The target is the anti-adapter protein IraM from Enterobacteriaceae.

Target sequence: MEWKVVETIASPESGTIFCKVETQYGLNYILWLKGDYYVRTGEIITTSNRGILINDRRRRVWIAQAMPFTSIGWMGFKQKNACPRQPARDGSSVHG

Starting nanobody, numbered sequentially along the chain: QVQLVESGGGSVQAGGSLRLSCAASGKTFTLRMLGWFRQAPGKEREGVAALLKVFGLTYYADSVKGRFTVSLDNAKNTVYLQMNSLKPEDTALYYCAAAKLIGAGFFDPEDYDYWGQGTQVTVSA

Backbone model:
Amino acid sequence: MEWKVVETIASPESGTIFCKVETQYGLNYILWLKGDYYVRTGEIITTSNRGILINDRRRRVWIAQAMPFTSIGWMGFKQKNACPRQPARDGSSVHG
Amino acid sequence: QVQLVESGGGSVQAGGSLRLSCAASGKTFTLRMLGWFRQAPGKEREGVAALLKVFGLTYYADSVKGRFTVSLDNAKNTVYLQMNSLKPEDTALYYCAAAKLIGAGFFDPEDYDYWGQGTQVTVSA
Repeated sequence: MEWKVVETIASPESGTIFCKVETQYGLNYILWLKGDYYVRTGEIITTSNRGILINDRRRRVWIAQAMPFTSIGWMGFKQKNACPRQPARDGSSVHG
Repeated sequence: QVQLVESGGGSVQAGGSLRLSCAASGKTFTLRMLGWFRQAPGKEREGVAALLKVFGLTYYADSVKGRFTVSLDNAKNTVYLQMNSLKPEDTALYYCAAAKLIGAGFFDPEDYDYWGQGTQVTVSA
């Protein structure tokens, strides 16, 4: 399975990243990712018997939740995170 | 708290089939990844099959692809492993495992939070 990351929202309090992803079949999901890797727009998440890879590399990332995409749900996340803040230096992204 | 109980193990001749069951109880709504592992005497525990619950995606070790099928009956909170075309090298103690997060590796035991006690599968030549 391949998911293209089309948009990300970071939560500064938890180090959690919400990702809007598109499948190779046109279905969209919102993923709640945890870990120490900041996933960026344009990256490809793949799942196989090799686990979760991001741009074909293993990263310390876990999927804590996944749900079908809805524009209302995503707009809610964006409104909570409409923020001019700059990303953290260590690769974490914070949108407040 | 989650508890896992395997059943369905036994002895079978090569070429035969067995279906393992893993009944989950407790806070099963928190589980997102389900897996089957096996350990033969004198060998390290290895991943066999994994199921990502929300997506319905399944993954298999290369040694069992095409022969084994993992499935979930969500209403019964029961995971199955259908094992067909069994070989003597499939002889092992089989464990059911479950995790609250979908881990970076689907066959890494360290990414699984809960484990059953195991059920023995023996395949004779």

All structures and outcomes here are model predictions, and none has been checked by experiment.

The first variant, F55Y in the nanobody's CDR2, ranked far lower than the starting design. F55 had rested against the target's W3, Y29, L31 and A66, a largely nonpolar patch. With tyrosine there, the model could not place the nanobody reliably. The added hydroxyl may have lacked room or a hydrogen-bonding partner.

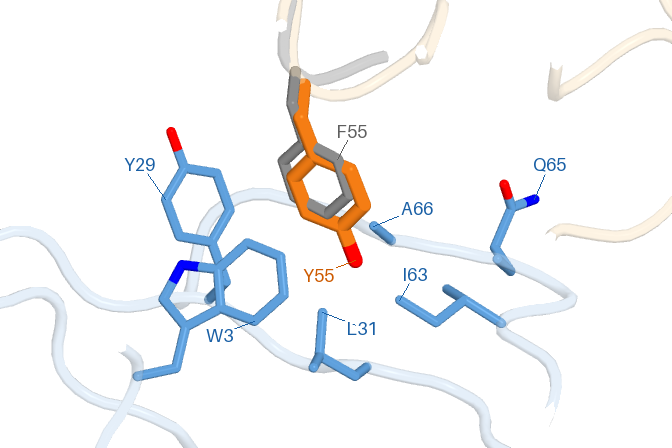
F55Y overlaid on the earlier pose near W3, Y29, L31 and A66, with the old side chain gray, the new one orange and target residues blue. Throughout, dashed lines are the polar contacts of just the one model drawn; some don't hold up in repeat predictions, and the text doesn't count them.

F55I ranked about level with the starting design, which remained the parent sequence. Isoleucine kept the contacts with the target's W3 and A66 but lost those with Y29 and L31. An aromatic ring therefore seemed dispensable here, with a smaller hydrophobic side chain covering enough of the patch.

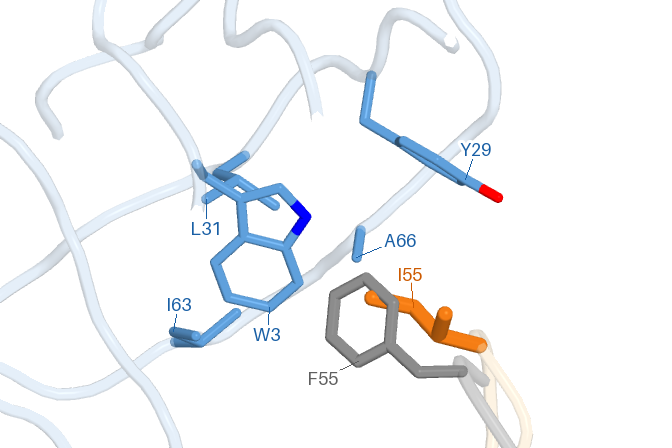
F55I with the target's W3, Y29, L31 and A66.

F55W underperformed badly in silico. No trustworthy binding mode emerged to show what became of the phenylalanine's contacts. Both larger aromatics had now fared poorly while isoleucine was tolerated, suggesting limited space beside the target's W3 and A66.

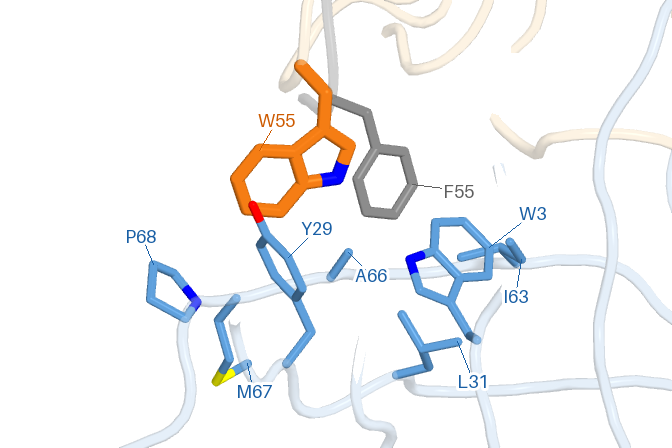
F55W superimposed on the earlier pose, among the target's W3, Y29, L31 and A66.

In CDR3, A104D was predicted to destabilize the complex severely. The backbone of A104 had formed a hydrogen bond with the backbone of the target's I52, and the variant had no dependable pose. The target's R58 and R59 are nearby, but opposite charges do not guarantee a salt bridge. Burying a carboxylate beside the target's I52 and V61 may have cost more than the arginines could repay.

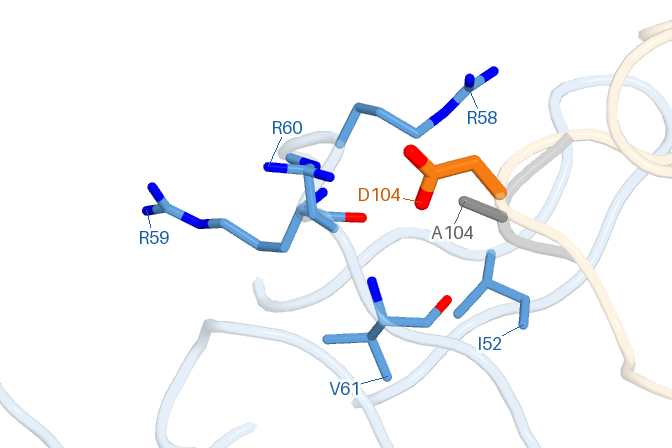
A104D placed on the earlier pose, near the target's I52, R58, R59 and V61.

I102F, also in CDR3, ranked far below the parent sequence. I102 had done two jobs at the target's I63, pairing with its backbone and making nonpolar contact with it. The phenylalanine variant's placement was uncertain. Its ring is hydrophobic too, but may have been the wrong shape to let the backbones meet.

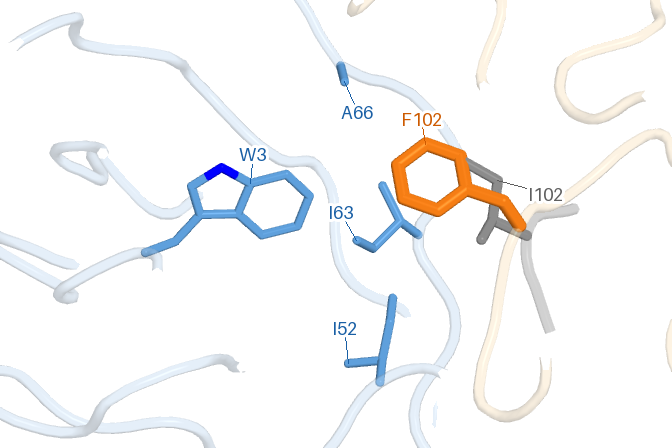
I102F with the target's W3, I52, I63 and A66.

Next door, G103I underperformed by a wide margin. The glycine had only grazed the target's I52, V61 and W62, and isoleucine left the binding mode unresolved. Light contact need not mean spare room: glycine may have let the loop lie close to the target, or bend in a way that a branched residue resists.

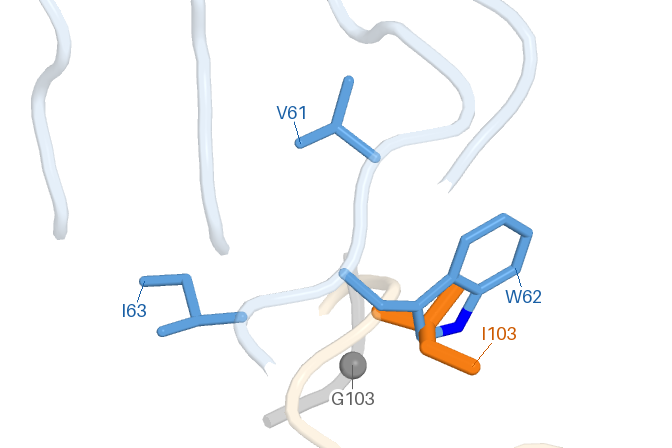
G103I overlaid on the earlier pose, beside the target's V61, W62 and I63.

D111Q, further along CDR3, outperformed the parent sequence in silico and was carried forward. The aspartate had made only faint contact with the target's W62, whereas glutamine formed a hydrogen bond with it. The extra length probably brought the polar group within reach, and removing a charge from the edge of the interface may also have helped.

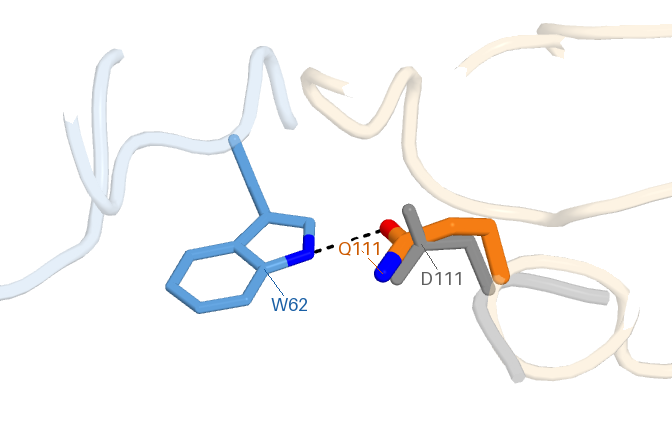
D111Q and the target's W62.

R32Y in CDR1 ranked far lower than the new parent sequence. R32 had hydrogen-bonded to the target's A64 backbone and Q65 in the starting design, though it only brushed them in this parent. The tyrosine variant could not be positioned with confidence, and the loss of such slight contacts does not explain so large a drop.

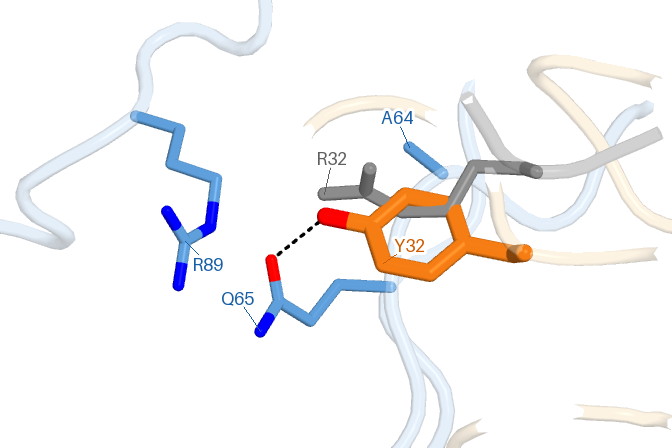
R32Y with the target's A64, Q65 and R89.

The CDR3 change F106I was predicted to be strongly destabilizing. F106 had lain against the target's T47, G51 and I52, and the model found no convincing arrangement with isoleucine. A target glycine leaves backbone exposed for a flat ring to cover, which a shorter, branched side chain would probably do less well.

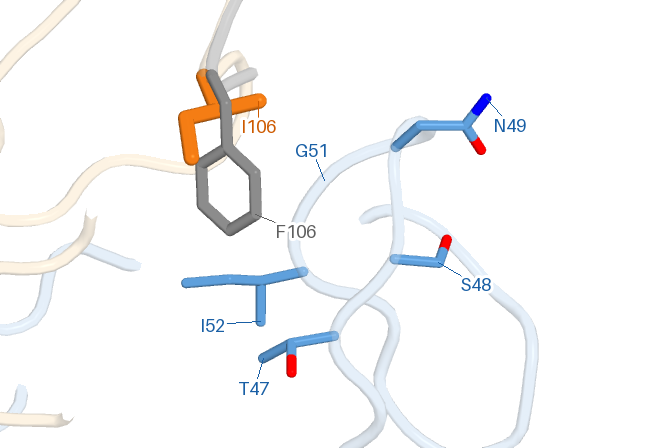
F106I superimposed on the earlier pose, near the target's T47, G51 and I52.

L57Y+Y59L, a pair of CDR2 changes, underperformed heavily. L57 had contacted the target's M1 and W3, while Y59 had hydrogen-bonded to the target's T47 and leaned on T47, S48 and N49. The variant gave no reliable complex. It added bulk at one position and removed a hydrogen-bonding ring at the other, so this result alone could not assign the loss to either.

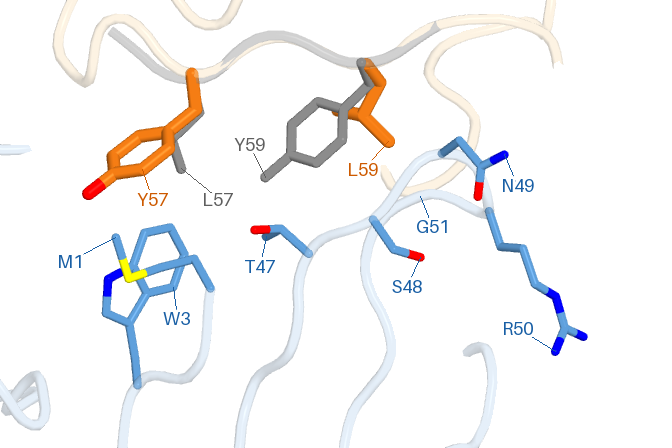
L57Y+Y59L placed on the earlier pose, with the target's M1, W3, T47, S48 and N49.

With F107R in CDR3, the design ranked much lower. F107 had sat against the target's N49, and the arginine variant's pose was too uncertain to interpret. A flexible, charged side chain may have been a poor substitute for the ring, especially with the target's own positive R50 close by.

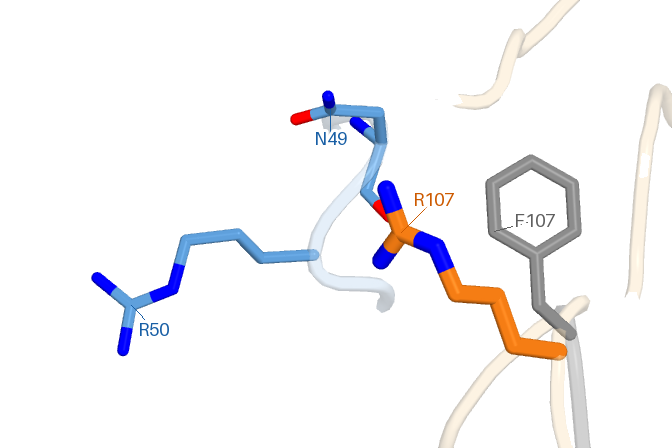
F107R overlaid on the earlier pose, beside the target's N49 and R50.

A104P was predicted to stabilize the complex greatly, and joined D111Q in the parent sequence. Proline preserved alanine's backbone hydrogen bond with the target's I52 and added contact with the target's W62. Proline has no backbone NH to donate, but its carbonyl can still accept a hydrogen bond. Its ring may also have stiffened CDR3 in a suitable shape. Together with the aspartate result, this pointed to a preference for a compact, nonpolar residue.

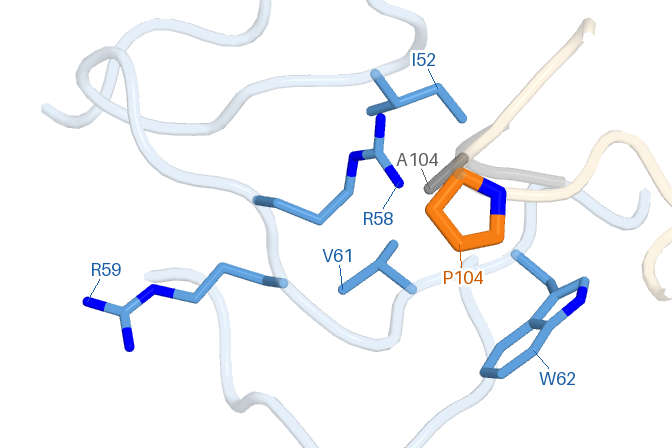
A104P with the target's I52, V61 and W62.

L57Y on its own ranked far below the updated parent sequence. The leucine had been in contact with the target's M1, and tyrosine again left the nanobody without a credible placement, perhaps because the ring crowded that spot. This change could thus have been enough to account for the earlier double variant's drop, leaving the effect of Y59L unknown.

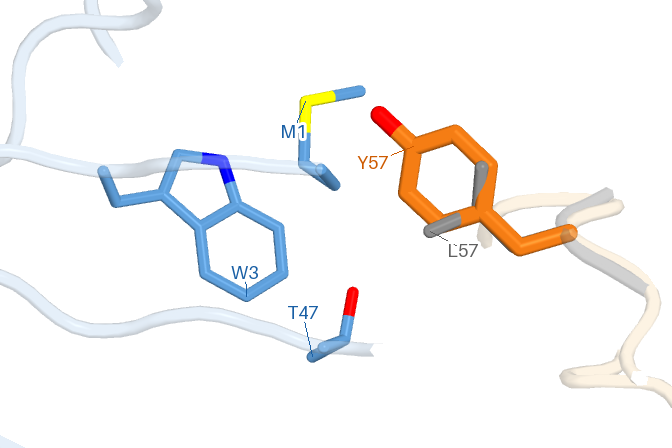
L57Y superimposed on the earlier pose, near the target's M1, W3 and T47.

I102Q underperformed sharply in silico. Isoleucine had still been making backbone and nonpolar contacts with the target's I63, and no dependable pose was found with glutamine. Since a larger hydrophobic residue and a polar one had both ranked poorly, the site seemed to need isoleucine's shape as well as its hydrophobicity. Branched residues like isoleucine also favor the extended backbone used in strand pairing.

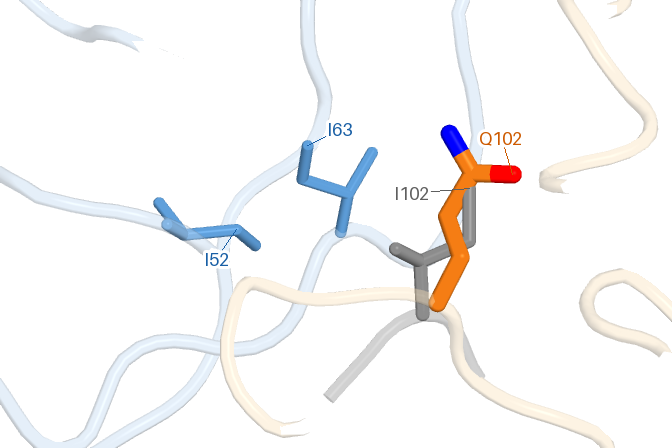
I102Q placed on the earlier pose, with the target's I52 and I63.

R32F left the ranking essentially unchanged and was not kept. In this parent, arginine had a hydrogen bond to the backbone of the target's A64. Phenylalanine gave that up and settled against the target's A64 and Q65, apparently an even trade. Ring size alone thus seemed unlikely to explain the R32Y result. The hydroxyl may have mattered, but the two variants also had different parents, as only this one carried A104P.

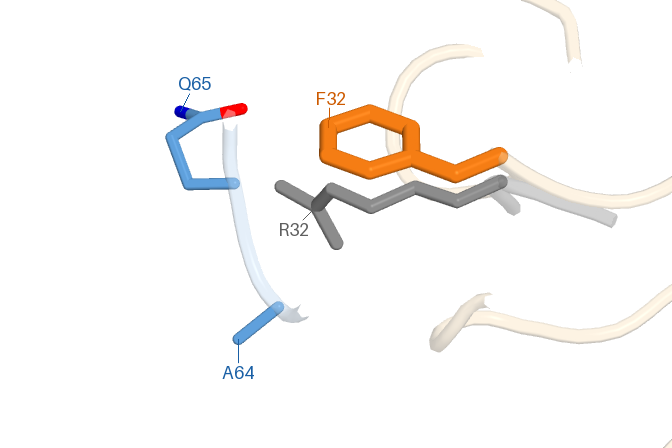
R32F beside the target's A64 and Q65.

V54P+F55M in CDR2 ranked higher than the parent sequence, and both changes were retained. Proline contacted the target's A66 as valine had. Methionine met the target's W3 and A66 but, like isoleucine earlier, lost phenylalanine's contacts with Y29 and L31. The contacts alone do not explain the gain. A stiffer loop or a more adaptable side chain might, but neither change was tried separately.

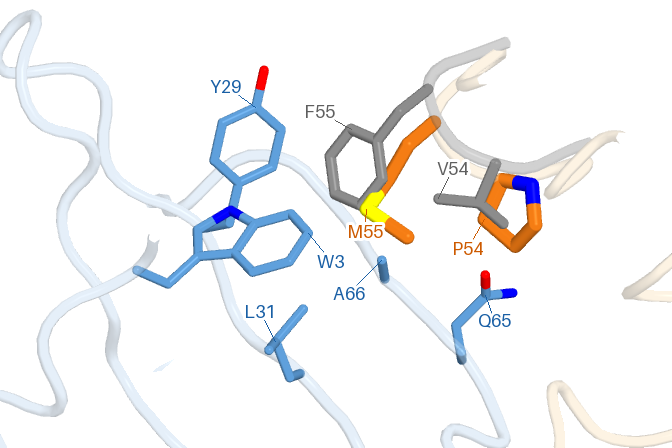
V54P+F55M with the target's W3, Y29, L31 and A66.

That variant, carrying V54P+F55M+A104P+D111Q, was the best overall. It far outperformed the starting design in silico, and its interface was predicted with confidence.

Final sequence: QVQLVESGGGSVQAGGSLRLSCAASGKTFTLRMLGWFRQAPGKEREGVAALLKPMGLTYYADSVKGRFTVSLDNAKNTVYLQMNSLKPEDTALYYCAAAKLIGPGFFDPEQYDYWGQGTQVTVSA

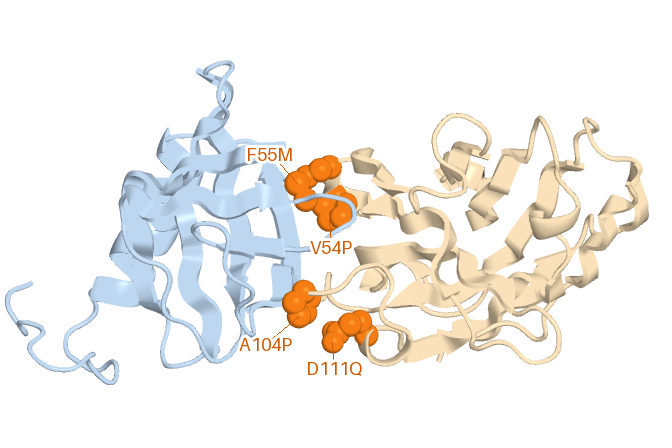
The whole final complex, with IraM pale blue, the nanobody pale orange and the side chains that differ from the start as orange spheres.

Against IraM, the predictions favor a closely fitting CDR3 whose backbone pairs with the target's I63 and I52. On the nanobody, that means isoleucine at 102, glycine at 103, proline at 104, and phenylalanine at 106 and 107 to cover the target's T47 to I52 stretch. The target's W62 is worth engaging in more than one way, through nonpolar contact from the nanobody's L101 and P104 and a hydrogen bond from Q111.

In CDR2, the predictions favor modestly sized nonpolar side chains facing the target's M1, W3 and A66, with the nanobody's P54, M55 and L57 the best combination seen. Its Y59 supplies hydrogen bonds to the target's T47, and its framework residues Y60 and D62 supply them to the target's N49, though none of the three was changed on its own. In CDR1, position 32 accepts arginine or phenylalanine against the target's A64.

The predictions argue against tyrosine at nanobody positions 32, 55 and 57, tryptophan at 55, extra bulk at 102 or 103, isoleucine at 106, and polar or charged replacements at 102, 104 and 107.